# Mutating a minibinder against a DeoR sensor domain

The target was the DeoR C-terminal sensor domain-containing protein from an unclassified Lysinibacillus.

Target sequence: MVDPSSTAFELIKALYDKQDLTLITNSIKILNEFSDSHFQIISTGGELRRKSLSLVGPAAEATVDRYFADIHVFSCKGISLEHGITESNEPEAELKKIMLKNSKINLLLVDQTKFDKAAFLKLFDFSDIDVLVTDKKPSTEWIEKLKANDVQLIY

Starting binder sequence: SYLKEMIDFAKEELKKAKEEGLSDSYISYLKRDLKELEEKERQGIVDNDKERLIVLRAYAAIERILN

Backbone model:
């Protein structure tokens, strides 16, 4: 399951030649740019959110809830030692909650600009995810926090 | 720089991927990515593409999850 982030899009590009891959996504960009690929692609359907070019709402949520995935790849608006993993948009947050619930491994992609930031909505605790991938070594406090929650940190 | 870090990761990962017998598609991706990165280095390009580094690391993790 893949969200509409630019990082997730670039990851799908890198995976282009991988065989037997099924994508479940609400990203208009992924649906459009990989329409000619050999991937099996499942659109969530739902209501267009133009700001992020994503599909959201009850129909998208019902569609995602029908599937189980091996991997959920997502991003967020910020991560905070106190508040956890945060988001700014409730319709996208609700869809991510169902994707996390129905996925075996949850992989969070964040760069350094997301550290020590809290957006409007609490999305997850760090105990809800399995792997965090970032671009630079975080502080010792972050490393210890993630280790205490059994999160594999990759930098 | 991110460019040197990406090159170092791709070289080490390519070695590990061959030793672990990971997928041909992953090994081909690493070879292509490394070739592009080394060309940028030869051209003296300063690359601050933190997103590409995250993608490279994420693919390495995904390959091991799926295998």
């Amino acid at each position: 399951m893949v969200d509409p982030s630019s990082t997730a899009f670039e990851l799908i590009k890198a995976l282009y030649d991988k065989q037997d891959l099924t994508l479940i996504t609400n990203s208009i960009k992924i649906l459009n740019e990989f329409s000619d690929s050999h991937f099996q692609i499942i659109s969530t359907g739902g209501e267009l959110r133009r700001k992020s070019l994503s599909l959201v709402g009850p129909a998208a949520e019902a569609t995602v809830d029908r599937y189980f995935a091996d991997i959920h790849v997502f991003s967020c608006k910020g991560i905070s030692l106190e508040h956890g993993i945060t988001e700014s948009n409730e319709p996208e947050a609700e869809l991510k909650k169902i994707m996390l619930k129905n996925s075996k491994i949850n992989l969070l992609l964040v760069d350094q600009t997301k550290f020590d930031k809290a957006a409007f909505l609490k999305l997850f605790d760090f105990s809800d995810i399995d792997v965090l991938v970032t671009d630079k070594k975080p502080s010792t406090e972050w490393i210890e926090k993630l280790k205490a929650n059994d999160v594999q940190l990759i930098y | 720089s991110y460019l040197k870090e990406m090159i170092d990761f791709a070289k080490e990962e390519l070695k590990k991927a061959k030793e672990e017998g990971l997928s041909d598609s992953y090994i081909s991706y690493l070879k292509r990515d490394l070739k592009e990165l080394e060309e940028k280095e030869r051209q003296g390009i300063v690359d601050n593409d933190k997103e590409r580094l995250i993608v490279l690391r994420a693919y390495a993790a995904i390959e091991r999850i799926l295998n």

All structures and outcomes here were predicted by a computer model, and none was tested at the bench.

## The contacts around target Asp135 and Thr7

The first mutant, Tyr2Glu in the binder's helix 1, was predicted to impair binding. The tyrosine had hydrogen-bonded to target Asp135 and rested against Asp135 and Lys136. Glutamate gave up those contacts and put one negative charge beside another, which probably explained the loss. The starting design remained the template, the best design so far and the basis for the next mutant.

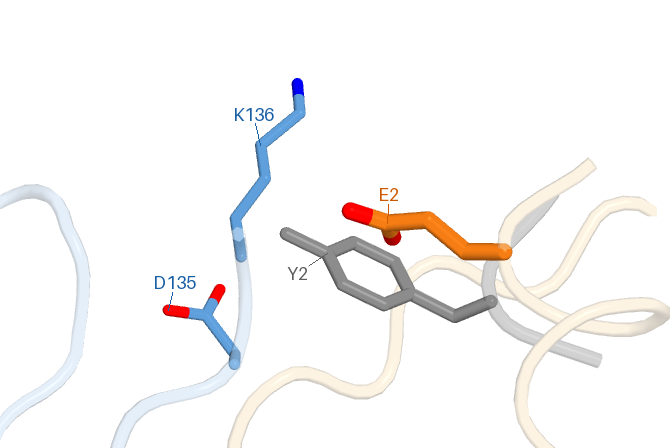
Tyr2Glu is shown with the old side chain in gray, the new one in orange, and target Asp135 and Lys136 in blue. In every panel, a dashed line is a polar contact in that particular model; the description keeps to bonds found in a majority of the models.

Glu51Lys, in helix 3, left predicted binding about the same. The glutamate had hydrogen-bonded to target Ser6 and Thr7, but sat near the like charge of Glu10. Lysine still touched Ser6 and Thr7, without the hydrogen bonds or the repulsion, so loss and relief may have cancelled. The template stayed.

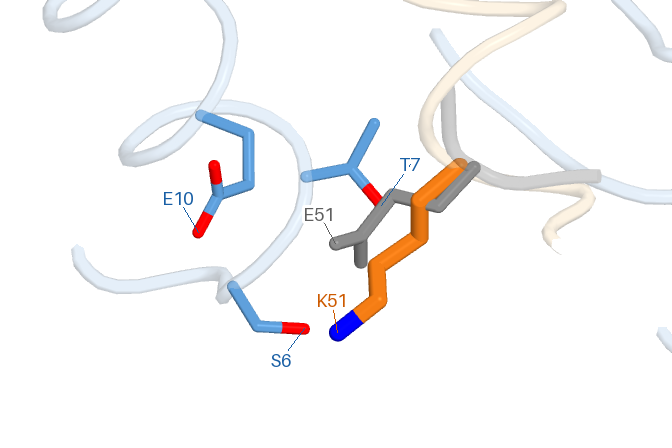
Glu51Lys is shown beside target Ser6, Thr7 and Glu10.

## Helix 3 across the target's strands and helix

Arg57Val + Ala61Trp, both in helix 3, was predicted to destabilize the complex. The arginine had hydrogen-bonded to the backbone of target Thr134, Asp135 and Tyr155, whereas valine offered only nonpolar contact with Val133 and Ile154. The tryptophan reached target Ile105, Val131 and Ile154 and hydrogen-bonded to Gln152. Perhaps this could not repay the lost backbone bonds, or perhaps the large ring was itself a burden.

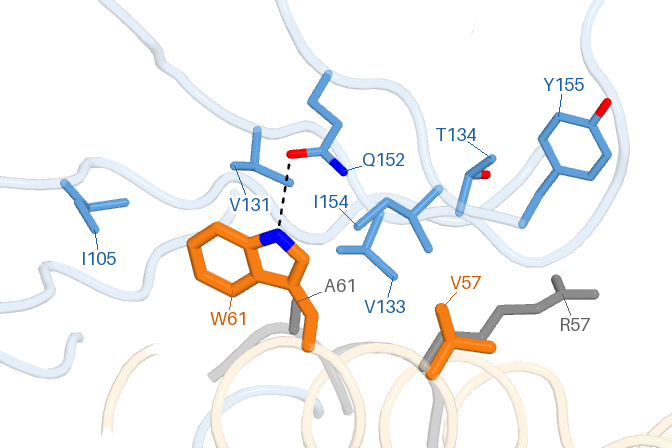
Arg57Val + Ala61Trp is shown with target residues including Val131, Thr134, Gln152 and Ile154.

Leu53Phe + Arg57Asn, on the same helix, was inferior by the score. Phenylalanine lay against target Asp135, as leucine had. Asparagine touched target Ile154 but made none of the arginine's backbone hydrogen bonds. That suggested position 57 needed reach as well as polarity, although the two mutations were not separated.

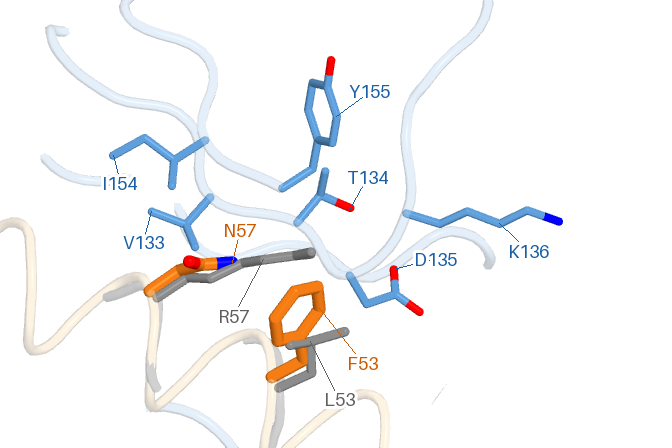
Leu53Phe + Arg57Asn is shown near target Thr134, Asp135, Ile154 and Tyr155.

With Tyr29Phe + Glu51Leu, the score hardly moved, and the template was kept. In helix 2, the ring at position 29 met target Ala14 with or without its hydroxyl. Leucine at 51 stayed against target Thr7 and Glu10, shedding both the glutamate's hydrogen bonds and its unfavorable charge, apparently another even trade.

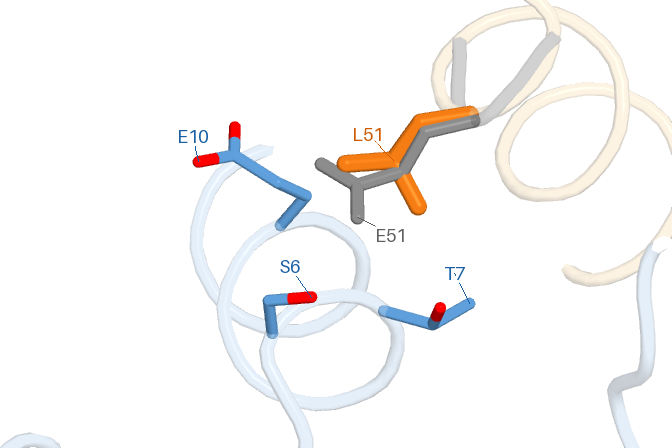
Glu51Leu is shown with target Ser6, Thr7 and Glu10.

Tyr2Gln + Ile62Gln was predicted to impair binding severely. The binder could no longer be placed reliably, so there were no new contacts to read. In the template, Ile62 of helix 3 had sat among target Leu11, Ile71 and Leu107. A polar amide would suit that greasy patch poorly, and removing the binder's Tyr2 probably added to the cost.

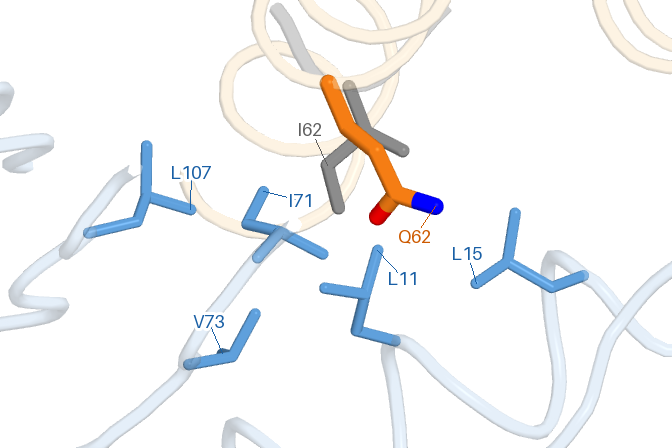
Ile62Gln is shown among target Leu11, Leu15, Ile71, Val73 and Leu107.

## Target Asp17 and the backbone at Thr134

Next came Tyr59Arg in helix 3, which was predicted to stabilize the complex. Tyrosine had simply leaned on target Ala14 and Leu15. Arginine kept both contacts, hydrogen-bonded to the Ala14 backbone and formed a salt bridge with target Asp17. Its hydrocarbon stem and charged tip seemed to suit this border between nonpolar and acidic surface, even though target Lys18 was close and the binder's Arg32 lost its own bridge to Asp17. This mutant became the template.

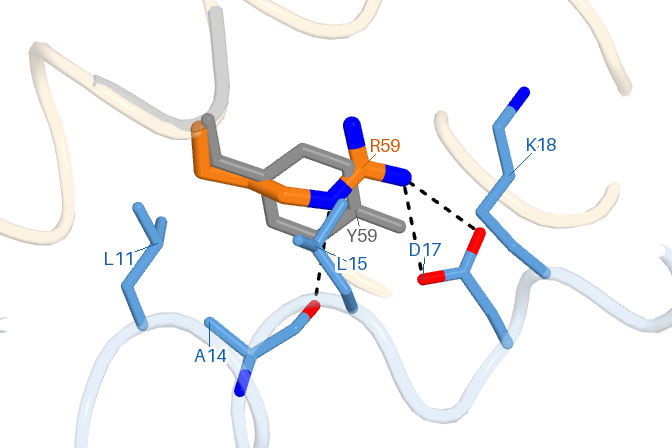
Tyr59Arg is shown with target Ala14, Leu15, Asp17 and Lys18.

Against that template, Tyr26Arg + Arg57Tyr was far inferior by the score, and it yielded no trustworthy arrangement of the two chains. Tyr26, in the binder's helix 2, had only grazed target Asp17, while Arg57 had held the backbone of target Thr134 and Asp135. Losing that arginine was the likelier cause, but this remained an inference.

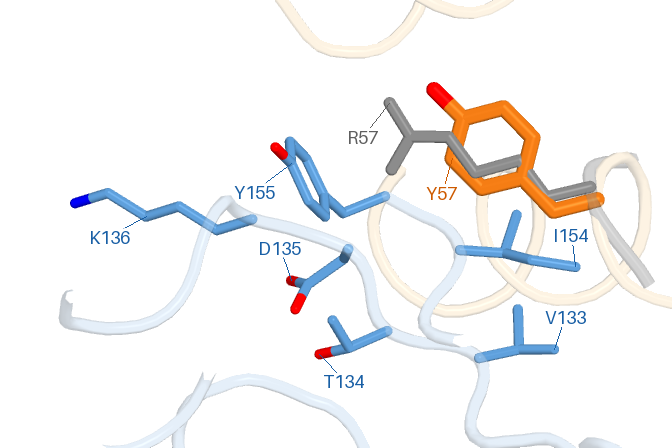
Arg57Tyr is shown near target Thr134, Asp135, Ile154 and Tyr155.

## The middle of helix 3

Val55His + Arg59Phe was predicted to destabilize the complex. Histidine traded the valine's contacts with target Glu10 and Leu11 for a hydrogen bond to Thr7, which the binder's Glu51 no longer held. Phenylalanine touched target Leu11 and Ala14 but could supply neither the salt bridge nor the backbone bond, plausibly undoing the earlier gain at 59.

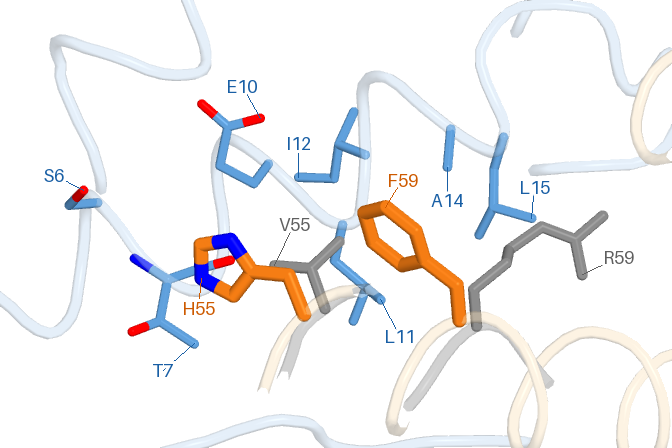
Val55His + Arg59Phe is shown along target Thr7, Glu10, Leu11 and Ala14.

Val55Ala + Ala61Lys was predicted to improve binding, and both mutations entered the template. Alanine at 55 preserved the contacts with target Glu10 and Leu11. At 61, where alanine had scarcely reached target Ile154, lysine stretched across Val131, Gln152 and Ile154 and hydrogen-bonded to Gln152. The binder's Arg32 also recovered its bridge to target Asp17. The lysine's reach was an appealing explanation, but neither mutation was tried alone.

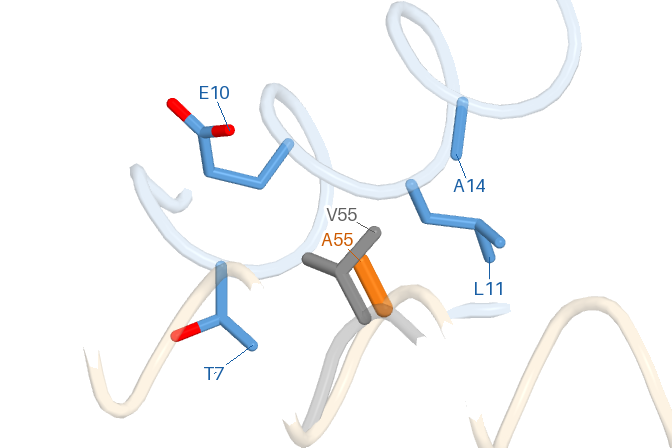
Val55Ala is shown facing target Thr7, Glu10, Leu11 and Ala14.

## The start of helix 3 and the target's acidic side chains

Arg32Asn + Glu51Lys made no appreciable difference to predicted binding and was not adopted. Asparagine in helix 2 lost the salt bridge to target Asp17 and found no lasting partner, while the lysine kept a hydrogen bond to target Ser6 and contact with Glu10. The bridge from 32 may have been dispensable because the binder's Arg59 already paired with that aspartate.

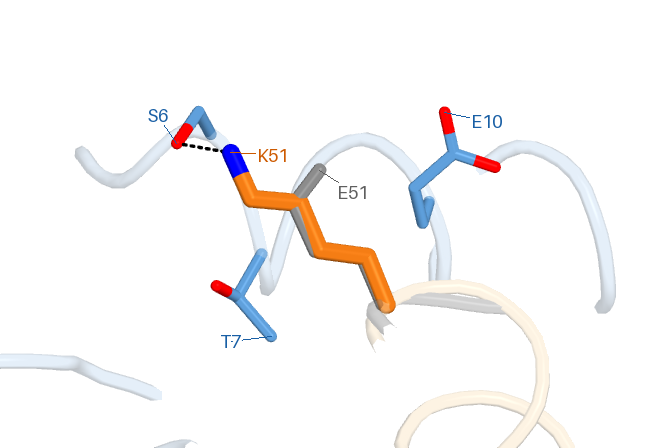
Glu51Lys is shown next to target Ser6, Thr7 and Glu10.

By the score, Glu51Thr + Leu53Arg was inferior to the template. Threonine lost the hydrogen bond to target Ser6. The new arginine bonded to the backbone of target Asp135, while the binder's Arg57 let go of target Thr134 and Asp135 and bonded to Tyr155 instead. The two arginines may have competed for one stretch of backbone, a reminder that an added contact can displace an existing one.

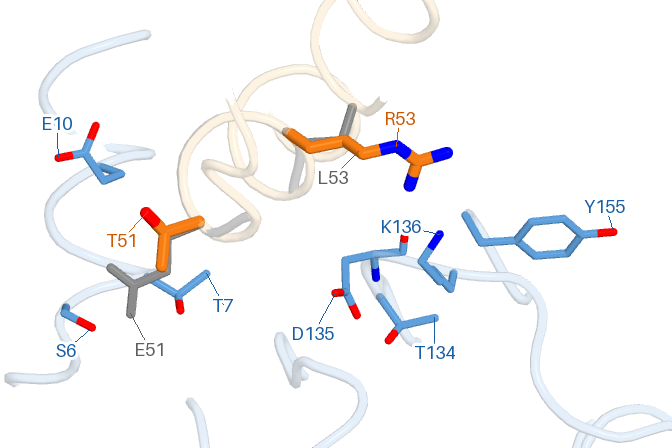
Glu51Thr + Leu53Arg is shown with target Ser6, Thr7, Glu10, Thr134 and Asp135.

Glu51Lys then returned on its own and was essentially neutral by the score. Lysine kept the hydrogen bond to target Ser6 and removed a negative charge from near target Asp111, but lost contact with Glu10. Position 51 seemed to accept either charge, and the template retained glutamate.

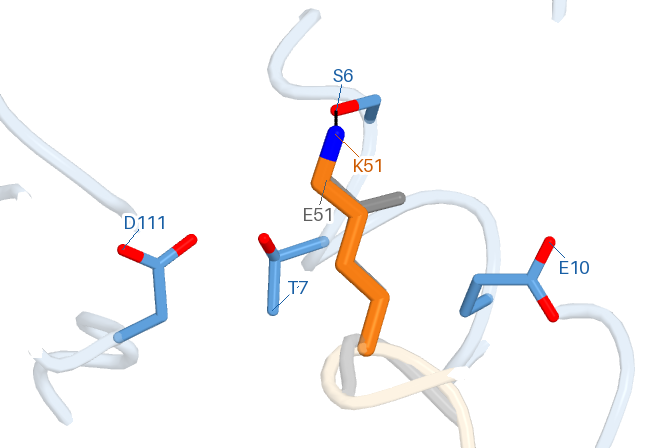
Glu51Lys is shown amid target Ser6, Thr7, Glu10 and Asp111.

For Lys50Tyr + Ala55Trp, the prediction was impaired binding. Tyrosine stayed against target Asp111 and Asp135, without the lysine's salt bridge to Asp111. Tryptophan touched target Thr7 and Leu11, and contacts shifted as far away as helix 2. Since the histidine mutant had also fared poorly, bulk at 55 was a reasonable suspect, though an unproven one.

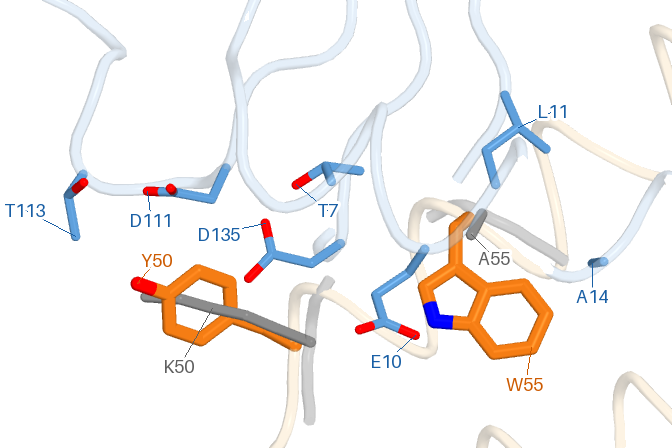
Lys50Tyr + Ala55Trp is shown with target Thr7, Leu11, Asp111 and Asp135.

## The nonpolar patch and its edges

Tyr2Glu + Arg57Ala was predicted to destabilize the complex greatly. Glutamate again brought a like charge to target Asp135, and alanine, unable to form the arginine's backbone bonds, merely brushed target Val133 and Ile154. The binder's Lys50 also lost its salt bridge. The drop exceeded that of Tyr2Glu alone on the starting design, which suggested a real contribution from Arg57.

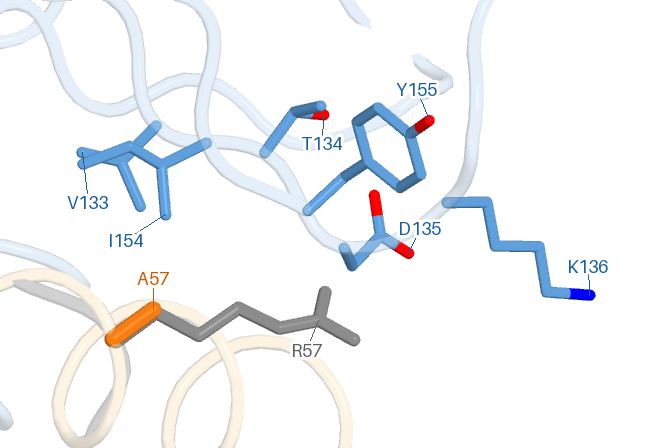
Arg57Ala is shown near target Val133, Thr134, Asp135 and Ile154.

Ala58Gly, midway along helix 3, came out about level with the template and was not kept. Removing the methyl group loosened contact with target Leu11 and Val133, while the binder's Ile62 picked up target Leu15. Glycine usually weakens a helix, but no clear penalty appeared here.

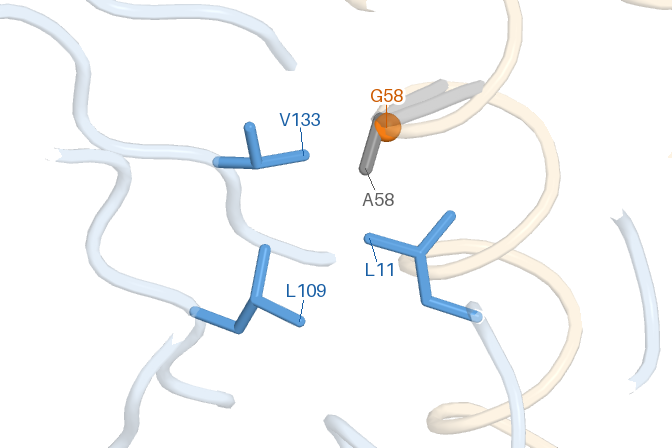
Ala58Gly is shown over target Leu11, Leu109 and Val133.

The mutant Arg32Val + Ile65Phe was inferior by the score. Valine lost the bridge to target Asp17. Near the end of helix 3, phenylalanine kept the isoleucine's contacts with target Ile71 and Ile105 and extended to Asp70. Because Arg32 had been replaced earlier without evident cost, suspicion fell on the ring, which may have fitted this edge less well.

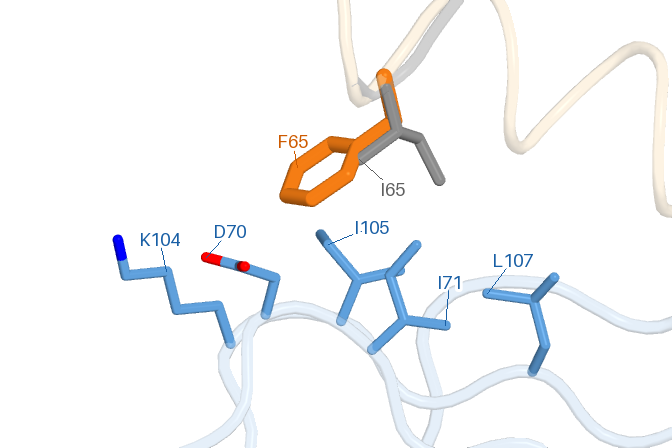
Ile65Phe is shown against target Asp70, Ile71 and Ile105.

Arg59Val + Ile65Phe was predicted to impair binding. Valine made nonpolar contact with target Leu11, Ala14 and Leu15 but forfeited the Asp17 bridge and the Ala14 backbone bond. The phenylalanine sat as in the previous mutant, so either mutation, or both, could have been responsible.

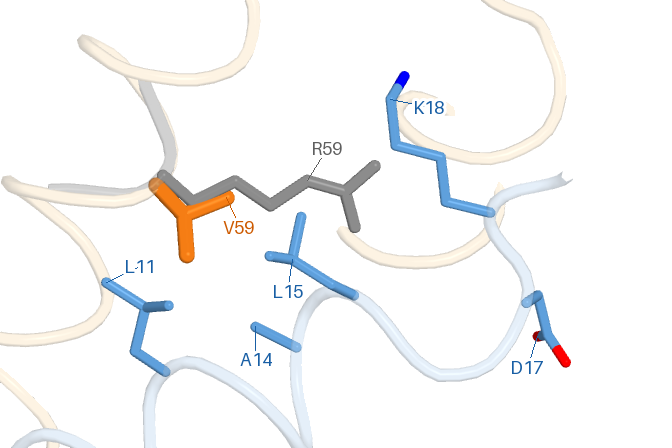
Arg59Val is shown beside target Leu11, Ala14, Leu15 and Asp17.

## The flanks at target Ala14 and Asp111

Tyr29Trp + Lys50Pro was superior by the score and became the template. In helix 2, tyrosine had only skimmed target Ala14 and Asp17, whereas the larger tryptophan settled against both. Proline maintained contact with target Asp111 and Asp135, although the salt bridges from binder positions 50 and 32 disappeared. The binder's Glu51 was also no longer close to target Asp111. Fuller packing at 29 may have helped, as may proline's rigidity near the start of a helix, but their shares could not be told apart.

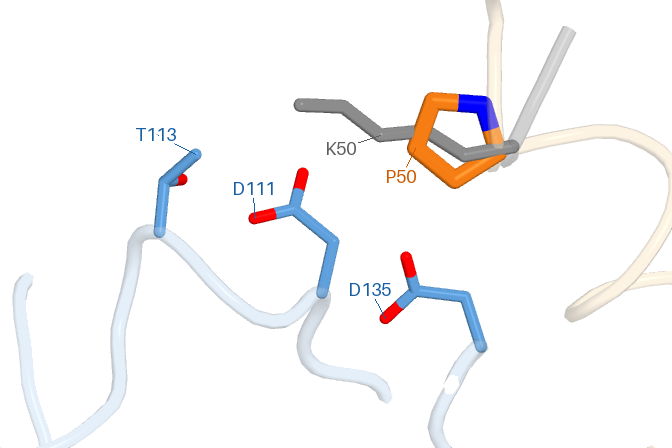
Lys50Pro is shown with target Asp111, Thr113 and Asp135.

## The whole interface

That mutant was the best design overall, far superior to the start by the score and with a confidently predicted interface. It carried Tyr29Trp + Lys50Pro + Val55Ala + Tyr59Arg + Ala61Lys.

Final binder sequence: SYLKEMIDFAKEELKKAKEEGLSDSYISWLKRDLKELEEKERQGIVDNDPERLIALRARAKIERILN

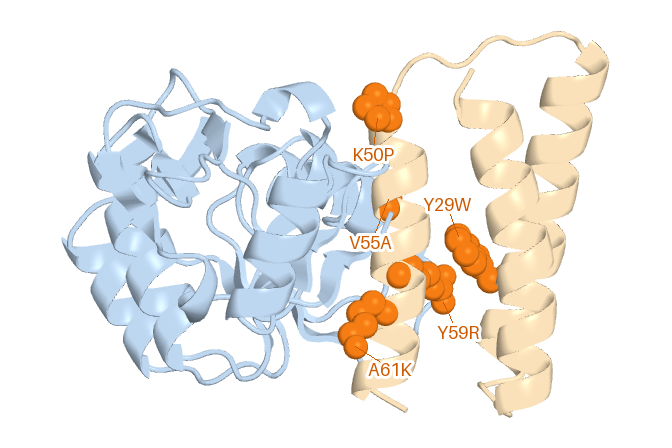
The final complex is shown with the target in pale blue, the binder in pale orange, and side chains that differ from the start as orange spheres.

So what did this target want? The predictions favored a helix laying aliphatic side chains across target Leu11, Ile71, Ile105, Leu107, Leu109 and Val133. The binder's Ile54, Ala58, Ile62 and Ile65 filled that role, although Ile54 was never varied and position 58 tolerated glycine.

Around that core, they favored long side chains able to pack and hydrogen-bond at once. Single mutations supported tyrosine at binder position 2, against target Asp135, and arginine at 59, against target Ala14 and Asp17. Arginine at 57 held the target backbone at Thr134 and Asp135, and every mutant lacking it was inferior, though each carried a second mutation. Paired mutations supported a small residue at 55 together with lysine at 61, and tryptophan at 29 together with proline at 50. Position 51 accepted lysine or leucine, and the salt bridges from 32 and 50 were absent from the best design.

As for what to avoid, the predictions argued against an acid at binder position 2 and against giving up either Arg57 or Arg59. More tentatively, since the evidence came from double mutants, they disfavored a polar residue at 62, bulky rings at 55 or 65, and a competing arginine at 53.